Scientist: The target is a GIY-YIG nuclease family protein from Bacteria, and the binder is a nanobody, each numbered sequentially along its chain.

Target sequence: MPQHEYFVYIMASSTGTLYVGVTSNLEKRVVEHQQGLIEGFTKKYGCNKLIYFEQTSDVRSALEREKQIKNWRREKKQNLLKTLNPQWKDLSLEW

Starting nanobody: QVQLQESGGGLVQAGGSLRLSCAASGNIDSDNMMGWYRQAPGKEREFVAAISSSGLTTYADSVKGRFTISRDNAKNTVYLQMNSLKPEDTAVYYCASELWKYWGQGTQVTVSS

The two are predicted to dock like this:
């Protein structure tokens, strides 16, 4: 049986707009956002920087975590990044 | 009101392994994310690894593939399995909790060549 990895990630725009998503293929999904291939929020607001991600092999945990982070106030999302990526560097640039 | 206690540090040869533990006690939030940071002499404290309450993980690039973070929610304990250790991994390792609000006292890891 195939084993899968799931990622919960945060994209940001140059003005600081945040998008939380979940995917089974982080590299592909981030490139799709950056190329404007996904209609909706990230294309509308230019959320092209990958500033955070987490990984699991359990799809239920990934979906639950995405919902949890989506429901956080902006301040709590910023607290998550405070020591992990305080400068909001684009993590995809190191691929 | 969270107390964090690290253990498991020590002296090890390059290429060896160590397992760190961090036990959390007190009034712990249901979405408590826990992680490990490290600080080498004369360097800034840097992120190593973190794990969410539901088990999602994230790692610094410098340790990916060599270190594994895990947790036992029944014991409120997080572990860091460190394999293929390098002298560059020498540092005081700190446990942090609750979106980095609480920190332990640190445990020394020394990797000799």
């Amino acid at each position: 049986m195939p084993q899968h990895e799931y990622f919960v990630y945060i994209m940001a725009s140059s003005t600081g707009t945040l998008y939380v998503g979940v995917t089974s293929n982080l590299e592909k999904r981030v490139v799709e956002h950056q190329q404007g291939l996904i209609e909706g929020f990230t294309k509308k607001y230019g959320c092209n920087k990958l500033i955070y991600f987490e990984q699991t092999s359990d799809v239920r945990s990934a979906l639950e975590r995405e919902k949890q982070i989506k429901n956080w106030r902006r301040e709590k999302k910023q607290n998550l990044l405070k020591t992990l990526n305080p400068q909001w560097k684009d993590l995809s640039l190191e691929w | 009101q969270v107390q964090l206690q690290e253990s498991g540090g020590g002296l090890v040869q390059a290429g060896g392994s160590l397992r760190l533990s961090c036990a959390a006690s007190g009034n712990i939030d249901s979405d408590n994310m826990m992680g490990w940071y490290r600080q080498a002499p004369g360097k800034e404290r840097e992120f190593v690894a973190a794990i969410s309450s539901s088990g999602l993980t994230t790692y610094a690039d410098s340790v990916k593939g060599r270190f594994t973070i895990s947790r036992d929610n029944a014991k409120n304990t997080v572990y860091l399995q460190m394999n293929s250790l390098k002298p560059e991994d020498t540092a005081v390792y700190y446990c942090a909790s609750e979106l980095w609000k609480y920190w332990g006292q640190g445990t020394q890891v020394t990797v000799s060549s």

Colleague: The structures, and the calls on whether each change helps or hurts binding, come from computation; no experiment has checked them.

Scientist: The first variant makes four replacements: S30E in CDR1, S54Q and T58N in CDR2, and L99F in CDR3. How does it fare?

Colleague: It is predicted to bind better than the start, so it becomes the working design. Q54 keeps the backbone hydrogen bond to target S61, and its longer side chain adds packing on R65 and a hydrogen bond to Q68. N58 still bonds to the backbone of F53, trading packing on Y52 for L84. F99 covers the same W72, K76, N79 and L80 as the leucine did, while E30 touches nothing steadily. The extra reach of Q54 may help, but the four changes can't be separated.

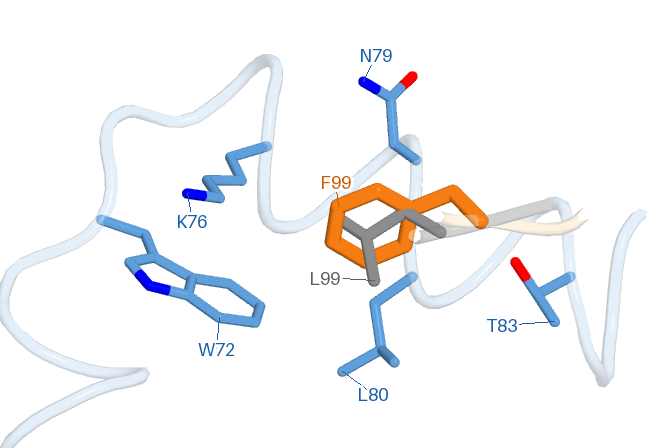
Close-up of L99F, with the old side chain in gray, the new one in orange, and target residues W72, K76, N79, L80 and T83 in blue. These views use one predicted model apiece and draw its polar contacts as dashes; some don't hold up in repeat predictions, and the text doesn't count them.

Scientist: Next is a single replacement in CDR1, D29S.

Colleague: The model scores it above the working design, and it is carried forward. The contacts don't explain why: D29 makes only a faint contact with target K76, and S29 makes no steady one.

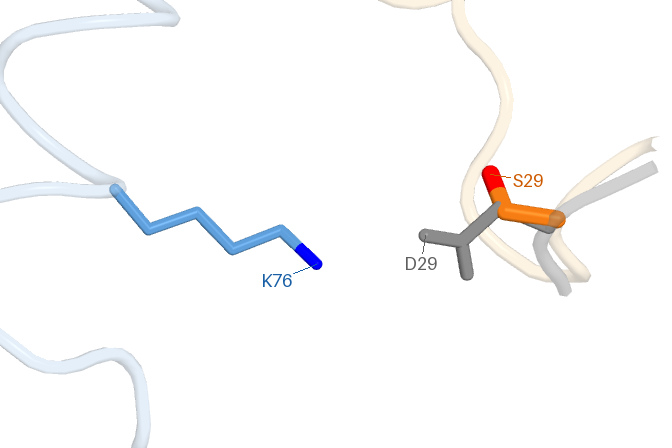
Close-up of D29S beside target residue K76.

Scientist: What about D31Y in CDR1 together with S52W and T57S in CDR2?

Colleague: That variant is much less likely to bind, by the model, so the working design stays. D31 forms a salt bridge with target K76 and packs against W72, S52 rests on R65, and T57 pairs backbone to backbone with Q55. The variant has no reliable predicted placement, so its new contacts can't be read. Tyrosine lacks the negative charge that D31 offers K76, which may contribute, though the three changes are tangled together.

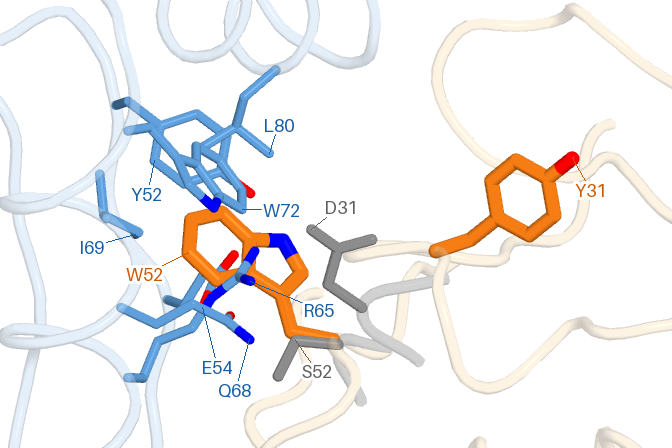
Close-up of S52W and D31Y laid onto the earlier design's pose, near target residues Y52, E54, R65, Q68, I69, W72 and L80.

Scientist: Now D31N in CDR1, L56F and T57L in CDR2, and F99E in CDR3.

Colleague: Predicted affinity is far lower, and the variant is dropped. L56 is the busiest CDR2 contact, packing against V8, E54, Q55, T56, S61, A62 and R65 of the target; F99 lies on W72, K76, L80 and T83. The model can't settle on a pose for the new version. E99 gives up an aromatic surface for a charged group, a plausible cost, but no single change can be blamed.

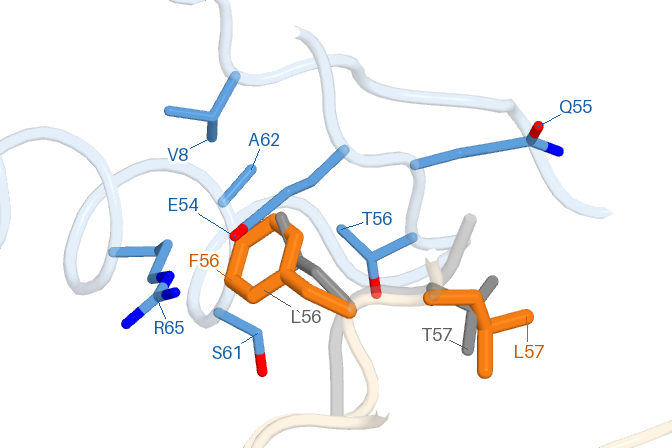
Close-up of L56F and T57L near target residues V8, E54, Q55, T56, S61, A62 and R65.

Scientist: And S53F, T57S and N58G in CDR2, with F99Y in CDR3?

Colleague: This one scores far below the working design, which is kept. S53 only grazes target Q68, whereas the N58 side chain bonds to the backbone of F53 and packs on L84. Glycine has no side chain to do either job, which probably hurts. Again there is no trustworthy pose, and the share owed to each replacement is unknown.

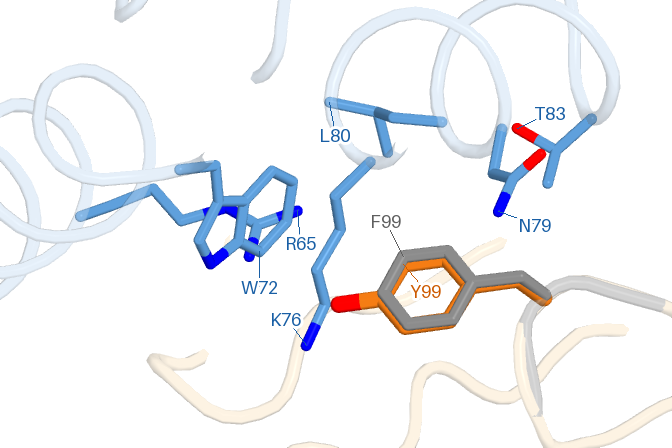
Close-up of F99Y laid onto the earlier design's pose, near target residues R65, W72, K76, N79, L80 and T83.

Scientist: The following variant carries S52W, Q54T and N58L in CDR2, plus F99R in CDR3.

Colleague: It is predicted to bind much worse and goes no further. Q54 holds S61 through its backbone, and its side chain packs on E64 and R65 and bonds to Q68; F99 sits beside K76. No dependable arrangement emerges for the replacements. R99 would bring a positive charge towards the positive K76, a likely but unisolated problem.

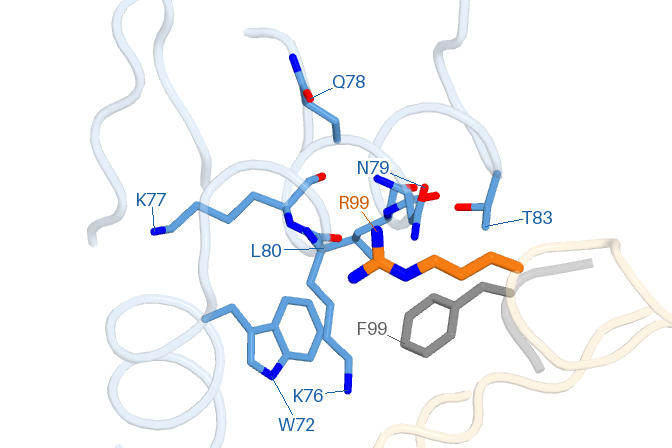
Close-up of F99R laid onto the earlier design's pose, near target residues W72, K76, K77, Q78, N79, L80 and T83.

Scientist: What does M33L in CDR1 do by itself?

Colleague: Alone, it makes the nanobody far less likely to bind, by the model, so M33 remains. The methionine packs on target L80; the leucine makes only slight contact with E54, R65, L80 and L84. Both are hydrophobic, so the difference may be one of shape and fit. That small loss of packing hardly accounts for so large a drop.

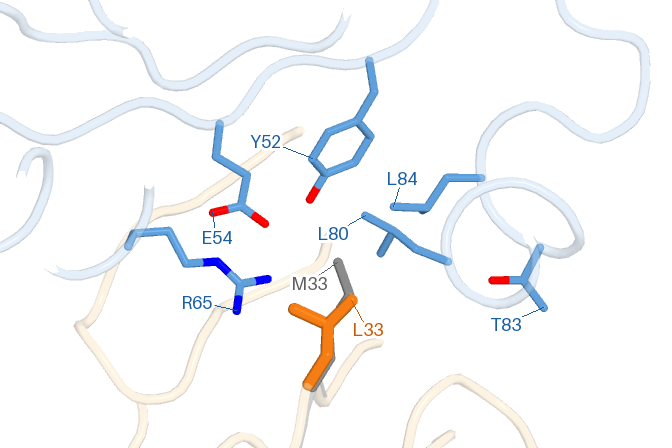
Close-up of M33L near target residues Y52, E54, R65, L80, T83 and L84.

Scientist: Another single replacement, L56I in CDR2.

Colleague: Predicted affinity falls a long way, and the working design is unchanged. L56 packs along a broad patch from V8 to R65, and with isoleucine the model no longer finds a confident pose. The two side chains have the same atoms branched differently, so the patch seems to be sensitive to shape as well as greasiness.

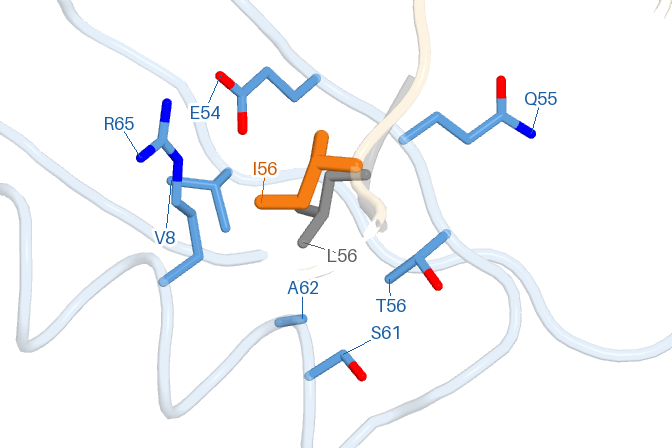
Close-up of L56I laid onto the earlier design's pose, near target residues V8, E54, Q55, T56, S61, A62 and R65.

Scientist: How about Q54R, G55E and N58P, all in CDR2?

Colleague: Far worse than the working design, according to the predictions, so none is kept. Q54 contacts S61, E64, R65 and Q68, G55 brushes Q55, and N58 bonds to the backbone of F53. How the variant would sit is unclear. Proline's side chain can't form the hydrogen bond that N58 makes, one possible reason among three changes.

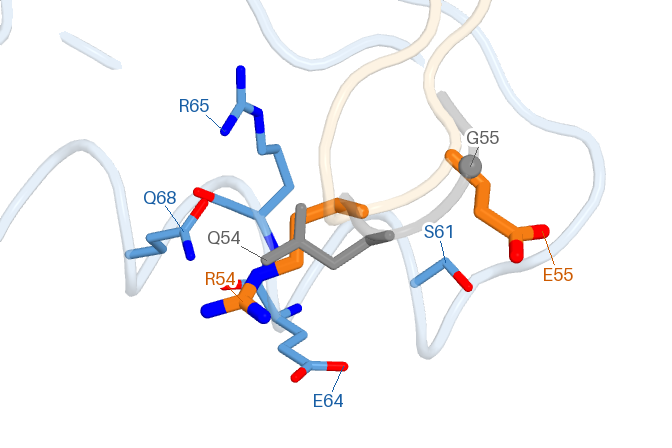
Close-up of Q54R and G55E laid onto the earlier design's pose, near target residues S61, E64, R65 and Q68.

Scientist: Then A50P, S52L and L56I, also in CDR2.

Colleague: The model rates this variant much less likely to bind, and it is set aside. A50 makes a marginal contact with target L84, S52 packs on R65, and L56 covers its usual patch. The new contacts are undetermined. L56I is damaging on its own in the predictions, so it may well account for much of this; the other two remain unresolved.

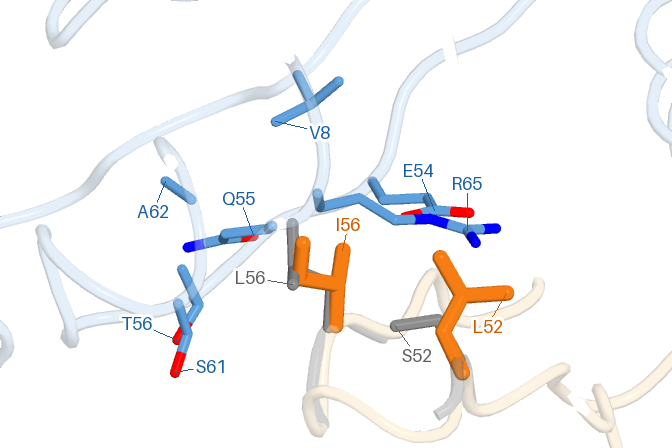
Close-up of L56I and S52L laid onto the earlier design's pose, near target residues V8, E54, Q55, T56, S61, A62 and R65.

Scientist: Next come S52Y, S53T and N58D in CDR2, with W100L in CDR3.

Colleague: It scores well below the working design, which carries on. W100 packs on target T83, and its side chain bonds to the T83 backbone. Leucine can't make that hydrogen bond, a probable loss. But S52 and N58 change too, and with no confident pose the effects can't be divided.

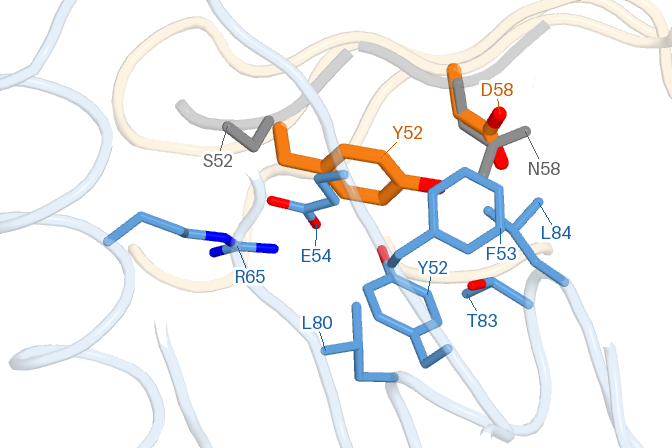
Close-up of N58D and S52Y laid onto the earlier design's pose, near target residues Y52, F53, E54, R65, L80, T83 and L84.

Scientist: What of M33H in CDR1, Q54H in CDR2 and F99W in CDR3?

Colleague: Predicted to bind far worse; the working design holds. M33 and F99 both pack on L80, and Q54 grips S61 and Q68. The model offers no firm replacement for these contacts. Histidine is more polar than methionine, so it may suit greasy L80 poorly, though W99 and H54 could matter as much.

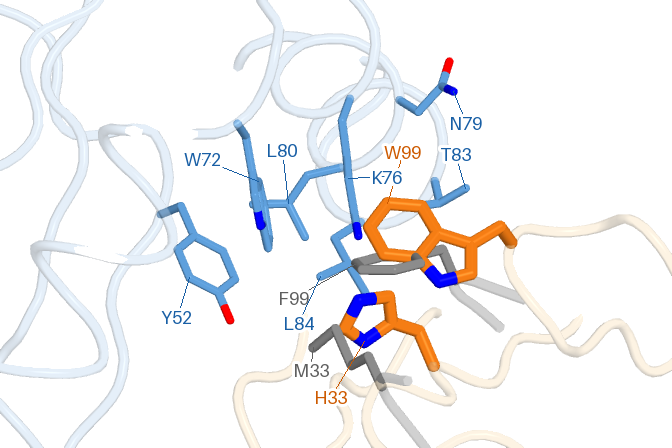
Close-up of F99W and M33H near target residues Y52, W72, K76, N79, L80, T83 and L84.

Scientist: Now A50L, S52G and L56F in CDR2, plus F99I in CDR3.

Colleague: Predicted affinity is much lower, and nothing is carried over. S52 loses the side chain that rests on R65, L56 is enlarged, and F99 loses its aromatic ring beside W72. Any of these could contribute. The variant's pose is too uncertain to choose between them.

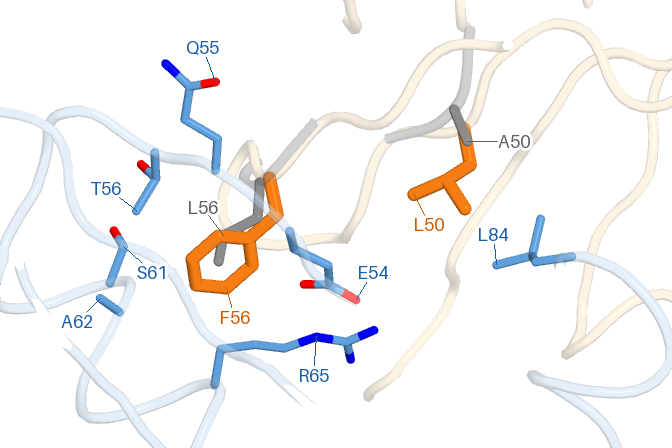
Close-up of L56F and A50L near target residues E54, Q55, T56, S61, A62, R65 and L84.

Scientist: And D31G in CDR1, G55A and L56Y in CDR2, and F99Y in CDR3?

Colleague: By the model, binding is far less likely, so the variant is rejected. D31 has its salt bridge with K76, and glycine carries no charge to replace it, a likely penalty. L56 and F99 change as well, and the interface isn't predicted with confidence, so the blame stays shared.

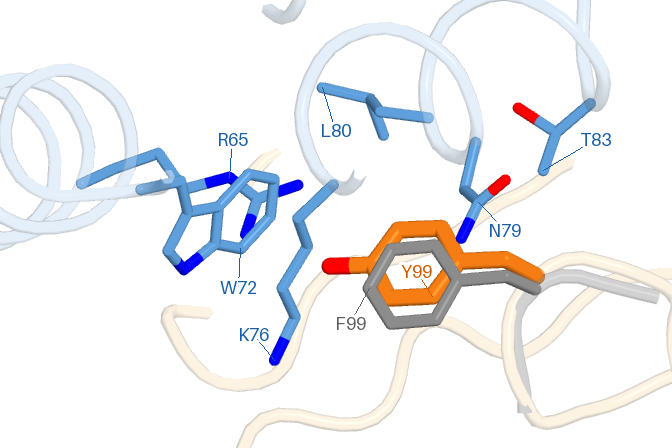
Close-up of F99Y laid onto the earlier design's pose, near target residues R65, W72, K76, N79, L80 and T83.

Scientist: This variant combines M33L in CDR1 with S53Y and T57Y in CDR2.

Colleague: It is predicted to bind better, and becomes the working design. Here L33 packs on L80 and L84, unlike when it is introduced alone. Y57 keeps the backbone pairing with Q55 and adds packing on Q55 and T56, while Y53 has no steady contact. Elsewhere, E30 gains a backbone hydrogen bond to Q68, and D31 gains a backbone one to R65 and another to Q68. The larger Y57 surface may help, but the gain belongs to the combination.

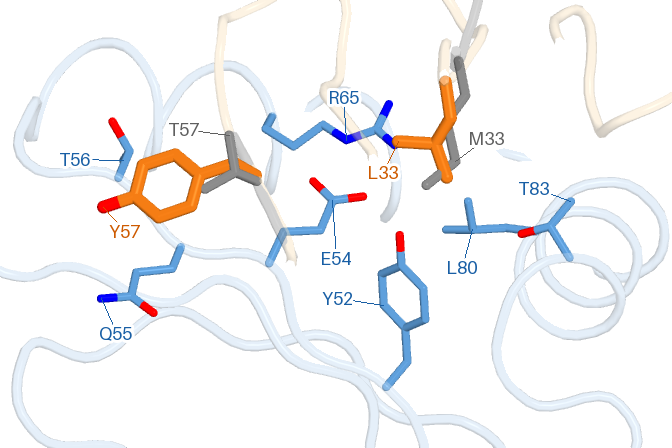
Close-up of M33L and T57Y near target residues Y52, E54, Q55, T56, R65, L80 and T83.

Scientist: On that background, D31N in CDR1 with G55Y and N58W in CDR2?

Colleague: Much worse, in the model's estimate, so the working design stands. N31 still bonds to Q68 and packs on W72 and K76, but loses the salt bridge with K76 and the backbone bond to R65. W58 gains packing on Y52, F53 and L91 and keeps L84, yet loses the bond to the F53 backbone. Y55 adds little, and L33 no longer packs on L80. Losing the charge at position 31 probably costs something, though it isn't isolated.

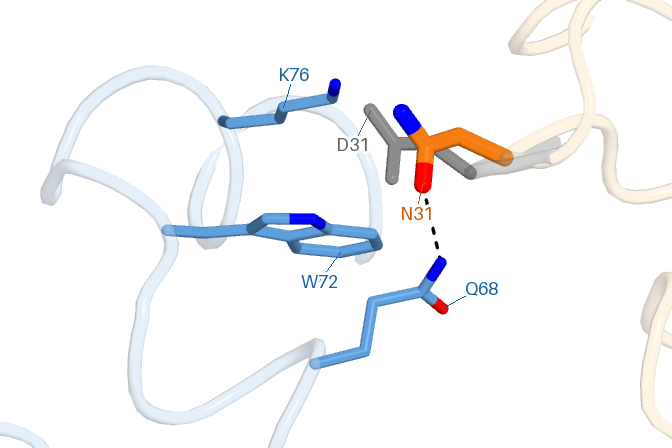
Close-up of D31N near target residues Q68, W72 and K76.

Scientist: What about L33H in CDR1, L56Q in CDR2 and F99D in CDR3?

Colleague: It scores far below the working design and is discarded. L33 packs on L80 and L84, L56 on its broad patch, and F99 on W72, K76, N79, L80 and T83. All three hydrophobic side chains become polar or charged, which likely weakens that packing. No reliable pose shows which matters most.

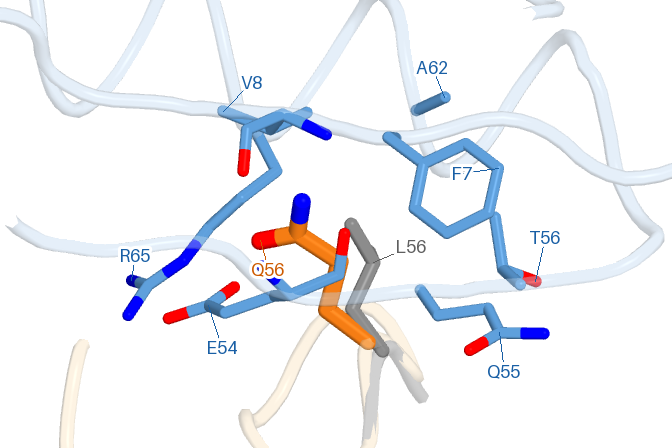
Close-up of L56Q laid onto the earlier design's pose, near target residues F7, V8, E54, Q55, T56, A62 and R65.

Scientist: And L56Y alone, in CDR2?

Colleague: Predicted to bind far worse, so L56 stays. With nothing else changed, the drop belongs to this replacement. Tyrosine is bulkier and more polar than leucine, and may not fit where L56 packs between V8 and R65, though the model gives no confident pose to confirm that.

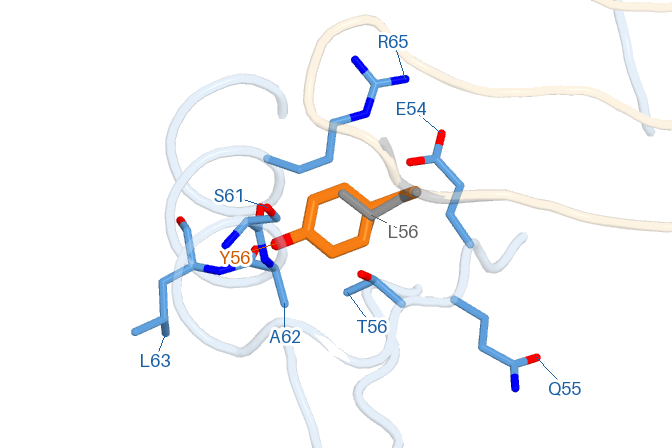
Close-up of L56Y laid onto the earlier design's pose, near target residues E54, Q55, T56, S61, A62, L63 and R65.

Scientist: Which design is best overall, then?

Colleague: The one combining M33L, S53Y and T57Y with the earlier gains. It is predicted to bind far better than the start, with a confidently modelled interface.

Final design: QVQLQESGGGLVQAGGSLRLSCAASGNISEDNLMGWYRQAPGKEREFVAAISYQGLYNYADSVKGRFTISRDNAKNTVYLQMNSLKPEDTAVYYCASEFWKYWGQGTQVTVSS

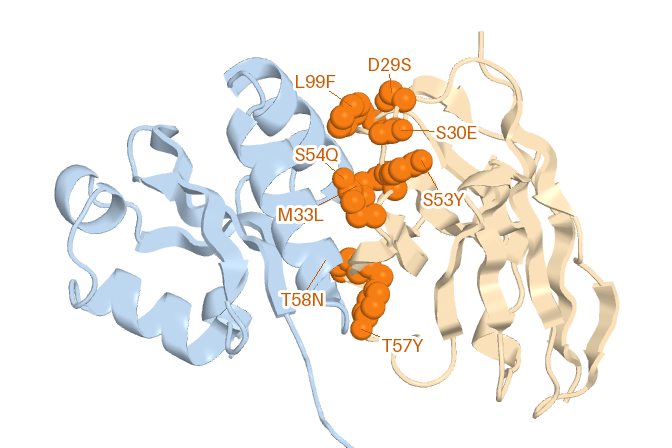
The whole final complex, with the target in pale blue, the binder in pale orange, and the side chains that differ from the start as orange spheres.

Scientist: So what does this target want from a binder?

Colleague: The predictions most clearly favor leucine at binder position 56, against the patch from V8 to R65. Isoleucine and tyrosine each fail there alone, and phenylalanine and glutamine fail in combinations.

The rest is less certain, because the edits came together. Position 99 seems to want phenylalanine over W72, K76 and L80; acidic, basic, isoleucine, tyrosine and tryptophan versions all sit in losing variants. Aspartate at 31 suits K76, and every variant replacing it does worse. Q54 and N58 supply hydrogen bonds to Q68 and the F53 backbone, so keeping those polar side chains looks wise. So does keeping small S52 on R65 and W100 on T83.

Position 33 wants a hydrophobic side chain facing L80, but depends on its surroundings: leucine loses alone, yet belongs to the winning combination with Y53 and Y57. At 57, tyrosine adds packing while the backbone pairing with Q55 survives.

What to avoid is reshaping L56, giving up the charge at 31, or putting polar groups where 33, 56 and 99 pack. One matter is untested: binder D61 lies close to target E94, and both are negative.